# Fitting a nanobody to a YbjN domain-containing protein

The site on this bacterial YbjN domain-containing protein poses a mixed chemical problem. Along one helix, glycines and small nonpolar side chains give way to a histidine and a cluster of acidic and basic residues. A binder must cover both kinds of surface while making up for the water it strips from charged groups.

Target sequence: MNNLLWDLVAVTTTSWAADADSGVVWAGEFDGRRGVRLVQDCRDATTVWFETGDITLRFDAHLFGRTDDVDLQRRFLKFNHKSWPVAVSFDRREDVYLTGRIPAAAVDADMLGVIVGAIHDGVERLFPHCLAAARRGRETSR

Starting nanobody: QVQLVETGGGLVQPGGSLRLSCTASGFTSSSYSMTWYRQAPGKQRELVAVIQRIVGATNYTDSVRGRFTISRDNTKNMVYLQMNSLKPEDTAVYYCNVYDSDSWGQGTQVTVSS

Folding the sequences together gives this model.
Amino acid sequence: MNNLLWDLVAVTTTSWAADADSGVVWAGEFDGRRGVRLVQDCRDATTVWFETGDITLRFDAHLFGRTDDVDLQRRFLKFNHKSWPVAVSFDRREDVYLTGRIPAAAVDADMLGVIVGAIHDGVERLFPHCLAAARRGRETSR
Amino acid sequence: QVQLVETGGGLVQPGGSLRLSCTASGFTSSSYSMTWYRQAPGKQRELVAVIQRIVGATNYTDSVRGRFTISRDNTKNMVYLQMNSLKPEDTAVYYCNVYDSDSWGQGTQVTVSS
């Protein structure tokens, strides 16, 4: 646990949620993690979770459910080729996430902004393709 | 209709400065992540700077970090790129855009030469 990093994340995310122009509509805690809810155009919202460790800050946001669509998976790999600080990954259940880790020593308020902005823009870019792939799957299996 | 017009390019000596402007019409640019890209002859268009919708965070490609500053003036619906300590390698046509858009304007030429 890193109390200084936690305090920085908590103060920064609270200030965003209080700013009507930030695009952050909620900040709070759940199960030892700090969450923020970002407005989106392609879907209702995205929740970003931060987990502060001694060595790293970890962050993730759910993108989509499991997909077997190979073209979509290739699109994820192409996205990852140039993306930072997040990448597309699958969790244990093969749900699709935008995730990342950075050294705790590298985190300041500006870096937290870069992280949530990259997640927001990644969701805007990728989520419509996830929907299109899901639509294709329903059409071919039905 | 969404339109973006780039201005402010020109010829400048190494070490000099330029400020590029992007005038947005048909939309509110602060509702989107806005970008500057550049394209040198024979090269692919590359991202230079981003100012993000969420929290207004900024980011830069490594070759310009510390020399270029992206900003916006929401009252004028404009986006800027302040370019300092210019190098010959910065010579390119510069474009502003909405992040992840495929629609491009004519751009503005920046030439850094002694």

All structures and shifts in binding described here are computed, not measured. Residues are numbered sequentially along each chain, without an antibody numbering scheme. Every change is made in the binder's binding loops, CDR1 to CDR3.

## Round 1: Val55 to Pro

Val55 in CDR2 rests against target Trp16, Gly113 and Val116, and shares a backbone hydrogen bond with target Ser22. Relative to the running best, here the starting design, proline seems to leave predicted complex formation unaffected, so valine stays.

Proline keeps the nonpolar contacts but, lacking an amide hydrogen, loses the bond. Small gains and losses elsewhere in the loop may even the balance.

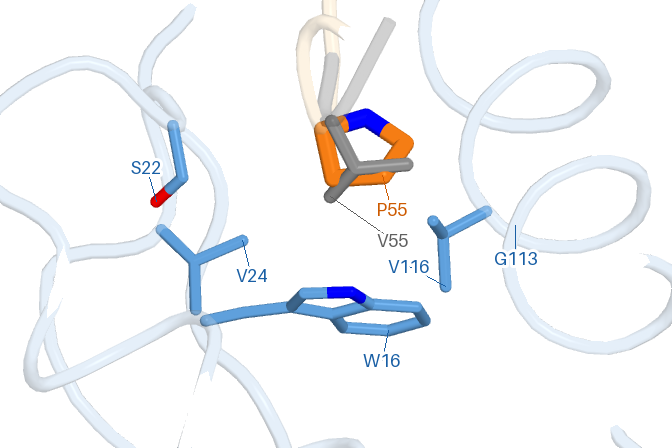
Val55 to Pro near target Trp16, Ser22 and Val116, with the old side chain gray, the new one orange and target residues blue. Only one of the repeated predictions is pictured each time, with dashes for its possible hydrogen bonds; the text goes by what most predictions agree on, which may be fewer bonds.

## Round 2: Ile54 to Thr and Asp100 to Ile

Ile54 in CDR2 touches target Gly23, Val116 and His120, while Asp100 in CDR3 forms a salt bridge with target Arg125. Binding-wise, the double variant is predicted to be impaired, and it is dropped.

No reliable binding geometry emerges. A smaller, more polar residue at 54 or the missing charge at 100 could be responsible.

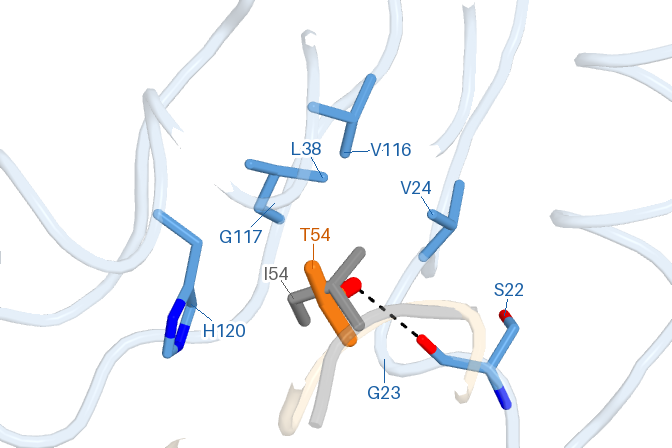
Ile54 to Thr near target Gly23, Val116 and His120.

## Round 3: Val55 to Ala

Val55 meets target Trp16, Gly113 and Val116. The alanine variant, set against the running best, is a weaker predicted binder, so valine stays.

Its placement on the target is uncertain. Since proline is tolerated, the position probably needs more nonpolar surface than a methyl group offers.

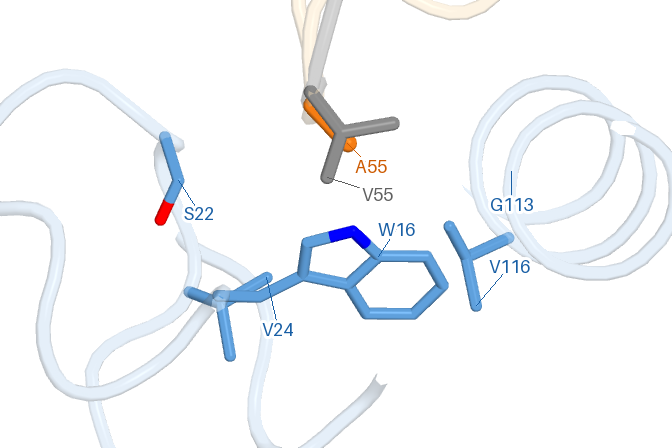
Val55 to Ala beside target Trp16, Gly113 and Val116.

## Round 4: Ser33 to Lys

Ser33 in CDR1 hydrogen-bonds to target Asp121. Should lysine be adopted, the target is expected to be held about equally tightly. Serine stays.

Lysine forms a salt bridge with Asp121, and binder Ser30 gains a hydrogen bond to target Asp41. The new positive charge also lies near target Arg125, whose repulsion may cancel the benefit.

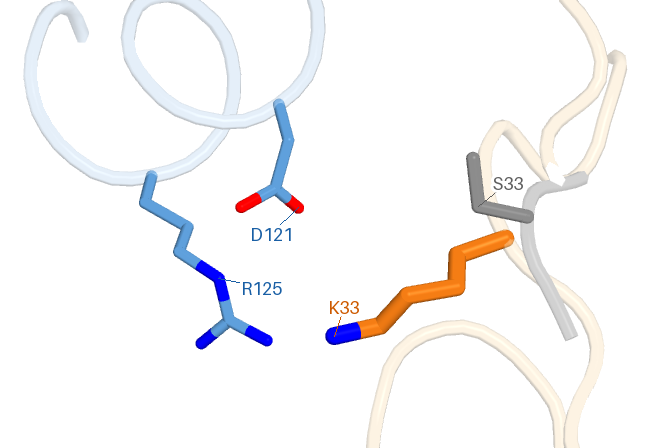
Ser33 to Lys with target Asp121 and Arg125.

## Round 5: Arg53 to Leu and Ile54 to Tyr

Both CDR2 residues contact target His120, and Ile54 also reaches target Gly23 and Val116. Under the paired changes, computed affinity goes down, and neither is kept.

The complex is too uncertain to read contacts from. Tyrosine may be too bulky here, but the loss of arginine could also matter.

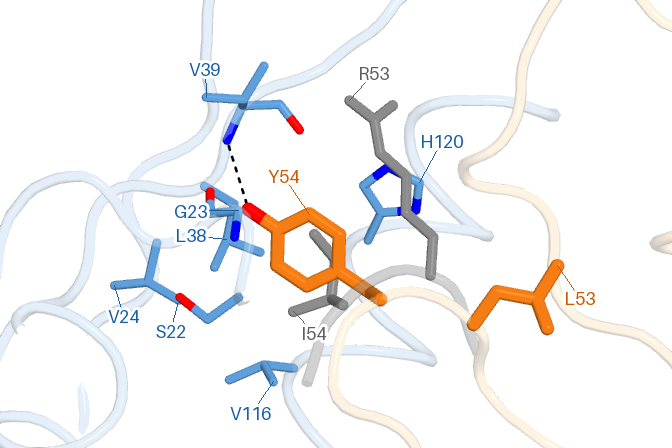
Arg53 to Leu and Ile54 to Tyr near target Gly23, Leu38 and His120.

## Round 6: Ala57 to His

Ala57 in CDR2 lies against target Gly113. Relative to the running best, histidine seems to make little difference to modelled complex formation, so alanine stays.

The ring meets target Asp110 instead. Binder Ile54 gains target Leu38 while binder Val55 loses target Val116, which suggests an even trade.

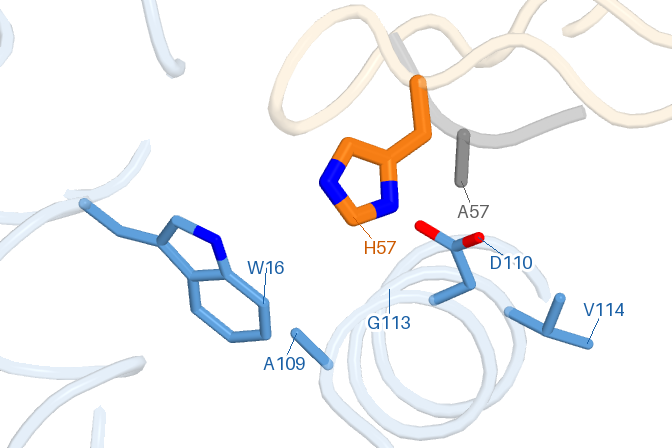
Ala57 to His near target Asp110 and Gly113.

## Round 7: Ser33 to Arg

Arginine replaces the serine that hydrogen-bonds to target Asp121. In predicted binding, the variant is essentially unchanged, and it is not kept.

Arginine leans on Asp121 without forming a salt bridge. As with lysine, a positive charge near this acid brings no evident gain.

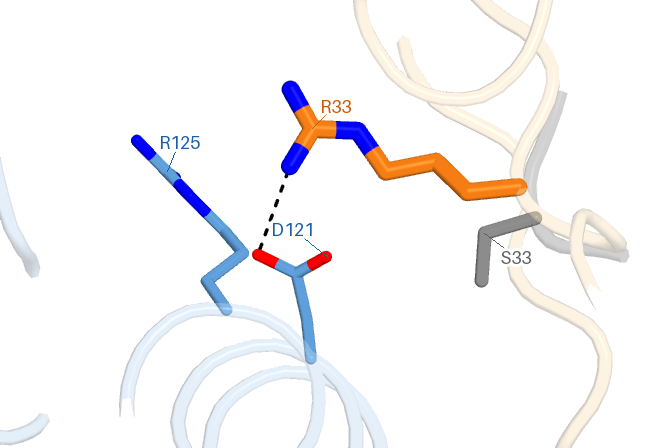
Ser33 to Arg with target Asp121 and Arg125.

## Round 8: Ile54 to Leu

Ile54 sits among target Gly23, Val116 and His120. Set against the running best, the leucine variant is computed to be a weaker binder, so isoleucine stays.

There is no dependable model of its contacts. The two residues match in size and are similarly hydrophobic, so the position of the branch probably matters.

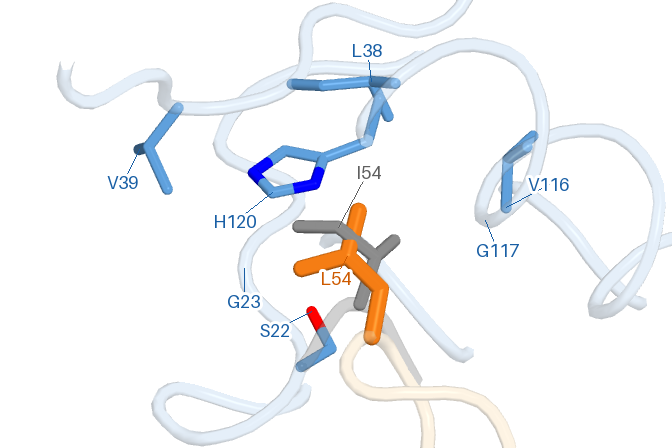
Ile54 to Leu among target Gly23, Val116 and His120.

## Round 9: Ser33 to Pro

This change removes the hydroxyl of Ser33, the hydrogen-bond partner of target Asp121. With proline adopted, the predicted hold on the target would be about equally tight. Serine stays.

Proline touches Asp121, while binder Ser31 gains a hydrogen bond to target Asp41 and contact with target Glu124. These may make up for the lost bond.

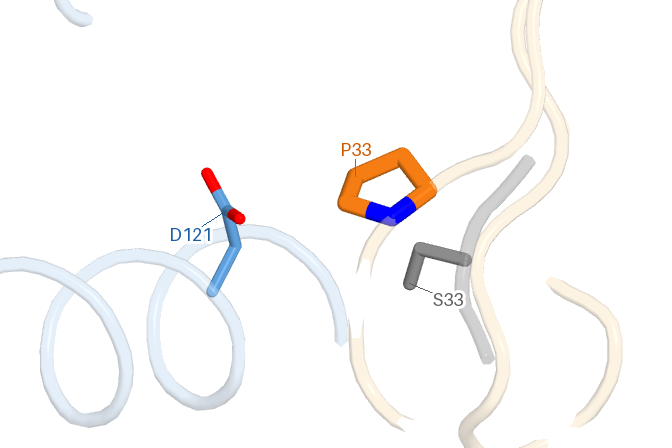
Ser33 to Pro beside target Asp121.

## Round 10: Ser33 to Thr and Val55 to Arg

Ser33 bonds to target Asp121, and Val55 covers target Trp16, Gly113 and Val116. Under these changes, predicted affinity falls, and both are dropped.

The binder cannot be placed with confidence. A long, charged side chain on a nonpolar patch is a plausible cause, though threonine's share is unknown.

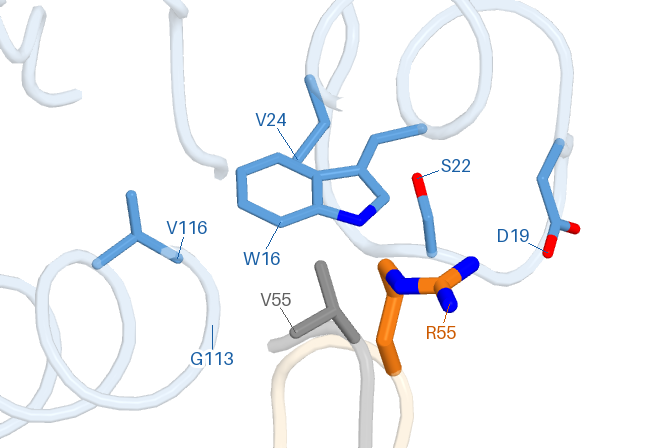
Val55 to Arg near target Trp16, Asp19 and Val116.

## Round 11: Asp100 to Tyr

Asp100 lies against target Arg125 and pairs with its charge. Relative to the running best, tyrosine seems to favor complex formation in the prediction, and it is carried forward.

Tyrosine hydrogen-bonds to target Asp121 and spreads across that residue, Glu124 and Arg125. The broader contact apparently outweighs the salt bridge, which is often worth little when exposed to water.

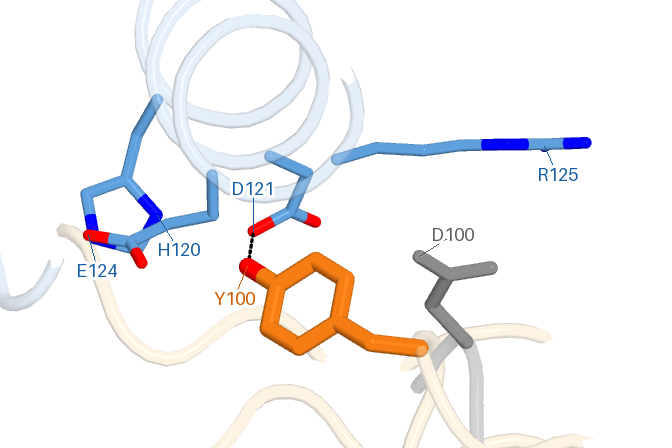
Asp100 to Tyr with target Asp121, Glu124 and Arg125.

## Round 12: Gln52 to Tyr

Gln52 in CDR2 touches target Gly117. Binding-wise, the tyrosine variant is predicted to be greatly improved, and it becomes the running best.

The ring covers target Val114, Gly117, Ala118 and Asp121, and binder Asn59 now reaches Val114. Glycine and alanine leave a shallow stretch of helix that probably suits a flat ring. The gain comes even though binder Tyr100 lets go of target Asp121 and Glu124.

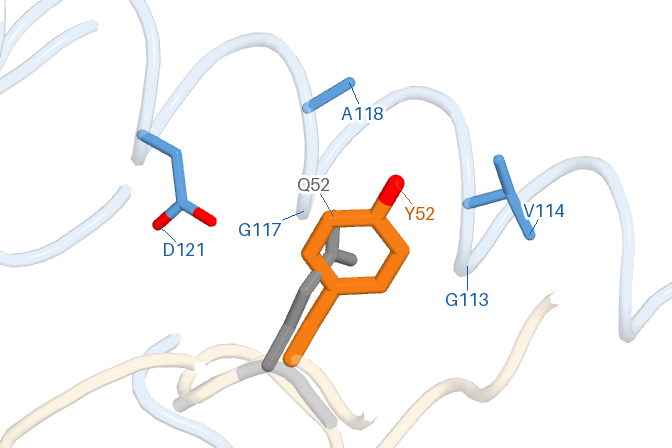
Gln52 to Tyr over target Val114, Gly117 and Ala118.

## Round 13: Ser33 to Ala and Asn59 to Leu

Ser33 bonds to target Asp121, and Asn59 in CDR2 touches target Val114. Should both changes be adopted, the target is expected to be held more tightly. Both are carried forward.

Ala33 touches Asp121 and bonds to it through the backbone, while Leu59 gives Val114 a nonpolar partner. Binder Ser31 engages target Asp41 and Glu124, and binder Tyr52 loses Asp121. A closer CDR1 fit or the better hydrophobic match could explain the gain, but neither change is tested alone.

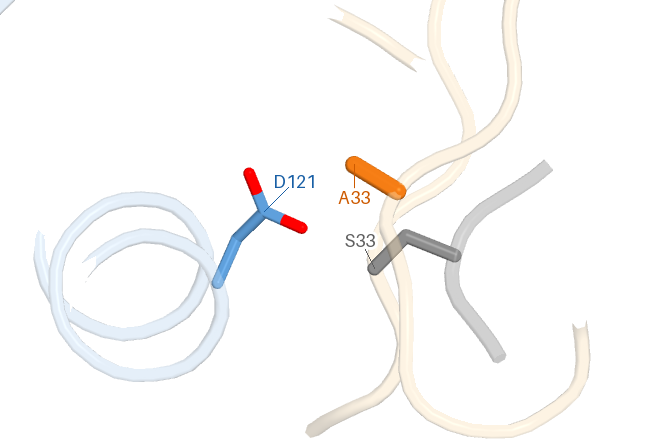
Ser33 to Ala beside target Asp121.

## Round 14: Ile54 to Leu

In the running best, Ile54 contacts target Leu38, Val116, Gly117 and His120. With leucine, modelled affinity goes down, so isoleucine stays.

Leucine keeps Leu38 and His120 and picks up target Gly23, but loses Val116 and Gly117. A new contact between binder Leu59 and target Trp84 does not compensate. Isoleucine's shape seems to fit the helix better, consistent with round 8.

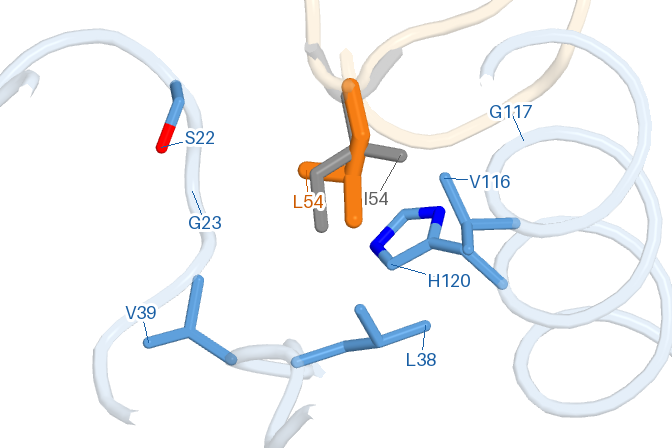
Ile54 to Leu among target Leu38, Val116, Gly117 and His120.

## Round 15: Ala33 to Tyr

Ala33 meets target Asp121 through close contact and a backbone hydrogen bond. Relative to the running best, tyrosine is predicted to strongly disfavor complex formation, and it is dropped.

Tyrosine still touches Asp121, but the bond is gone. Binder Ser31 loses target Asp41 and Glu124, although binder Arg53 gains a salt bridge to Asp41. The bulky, rigid ring may push CDR1 away, whereas lysine and arginine, tolerated in the starting design, can bend aside.

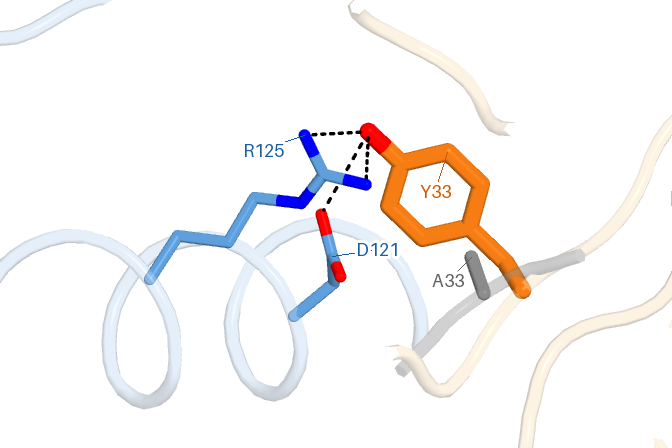
Ala33 to Tyr with target Asp121 and Arg125.

## Round 16: Tyr100 to Leu

Tyr100 now rests on target Phe79, Lys82, Ser83 and Arg125. In computed binding, the leucine variant is about unchanged, so tyrosine stays.

Leucine keeps those partners and adds a backbone hydrogen bond to Lys82, while binder Tyr32 loses Arg125. A sizeable, largely nonpolar side chain seems to suffice, aromatic or not.

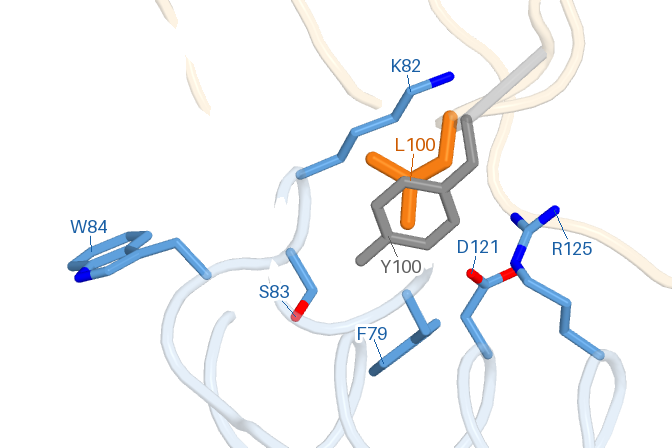
Tyr100 to Leu near target Phe79, Lys82, Ser83 and Arg125.

## Round 17: Ala57 to Leu

Ala57 still lies against target Gly113. The leucine variant, set against the running best, is a far weaker predicted binder and is dropped.

Leucine touches target Asp110, Gly113 and Val114, and binder Leu59 also reaches Asp110. In CDR1, however, Ser31 loses close packing with target Asp41 and Glu124, as does Ala33 with target Asp121. Added bulk may tilt the binder. Histidine is tolerated in the starting design, so the cost probably depends on side-chain shape or on the surrounding interface.

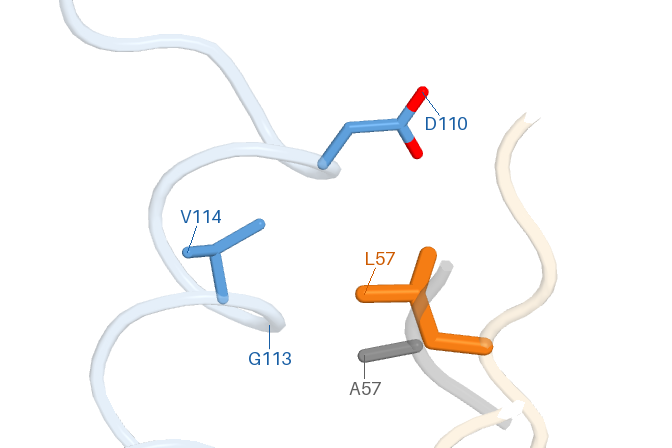
Ala57 to Leu near target Asp110, Gly113 and Val114.

## The resulting design

The overall best is the round 13 design, carrying Ser33 to Ala, Gln52 to Tyr, Asn59 to Leu and Asp100 to Tyr. It is predicted to bind far better than the start, and its interface is modelled with confidence.

Final sequence: QVQLVETGGGLVQPGGSLRLSCTASGFTSSSYAMTWYRQAPGKQRELVAVIYRIVGATLYTDSVRGRFTISRDNTKNMVYLQMNSLKPEDTAVYYCNVYYSDSWGQGTQVTVSS

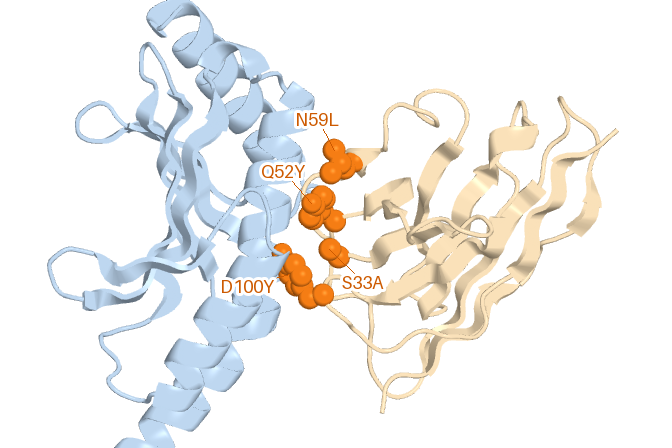
The final complex, with the target pale blue, the binder pale orange and side chains that differ from the start as orange spheres.

## What this target wants from a binder

The predictions favor a CDR2 that fits closely over the small residues of the target helix. Tyrosine at binder position 52 gives the clearest gain, covering target Val114, Gly117 and Ala118. Position 54 prefers isoleucine even to leucine, and 55 suits a compact nonpolar residue larger than alanine, such as valine or proline. Alanine suffices at 57.

Toward the charged end of the site, they favor alanine at binder position 33, a benefit seen only together with leucine at 59. At 100, tyrosine or leucine serves against target Phe79, Lys82, Ser83 and Arg125. Polar contacts complete the modelled interface, linking binder Ser31, Tyr99 and Asp102 to target Asp41, Arg125 and Lys82, respectively.

Positive charge at 33 brings no predicted gain. The changes most worth avoiding are tyrosine at 33 and leucine at 57, which both loosen the modelled CDR1 contacts even as new ones form elsewhere.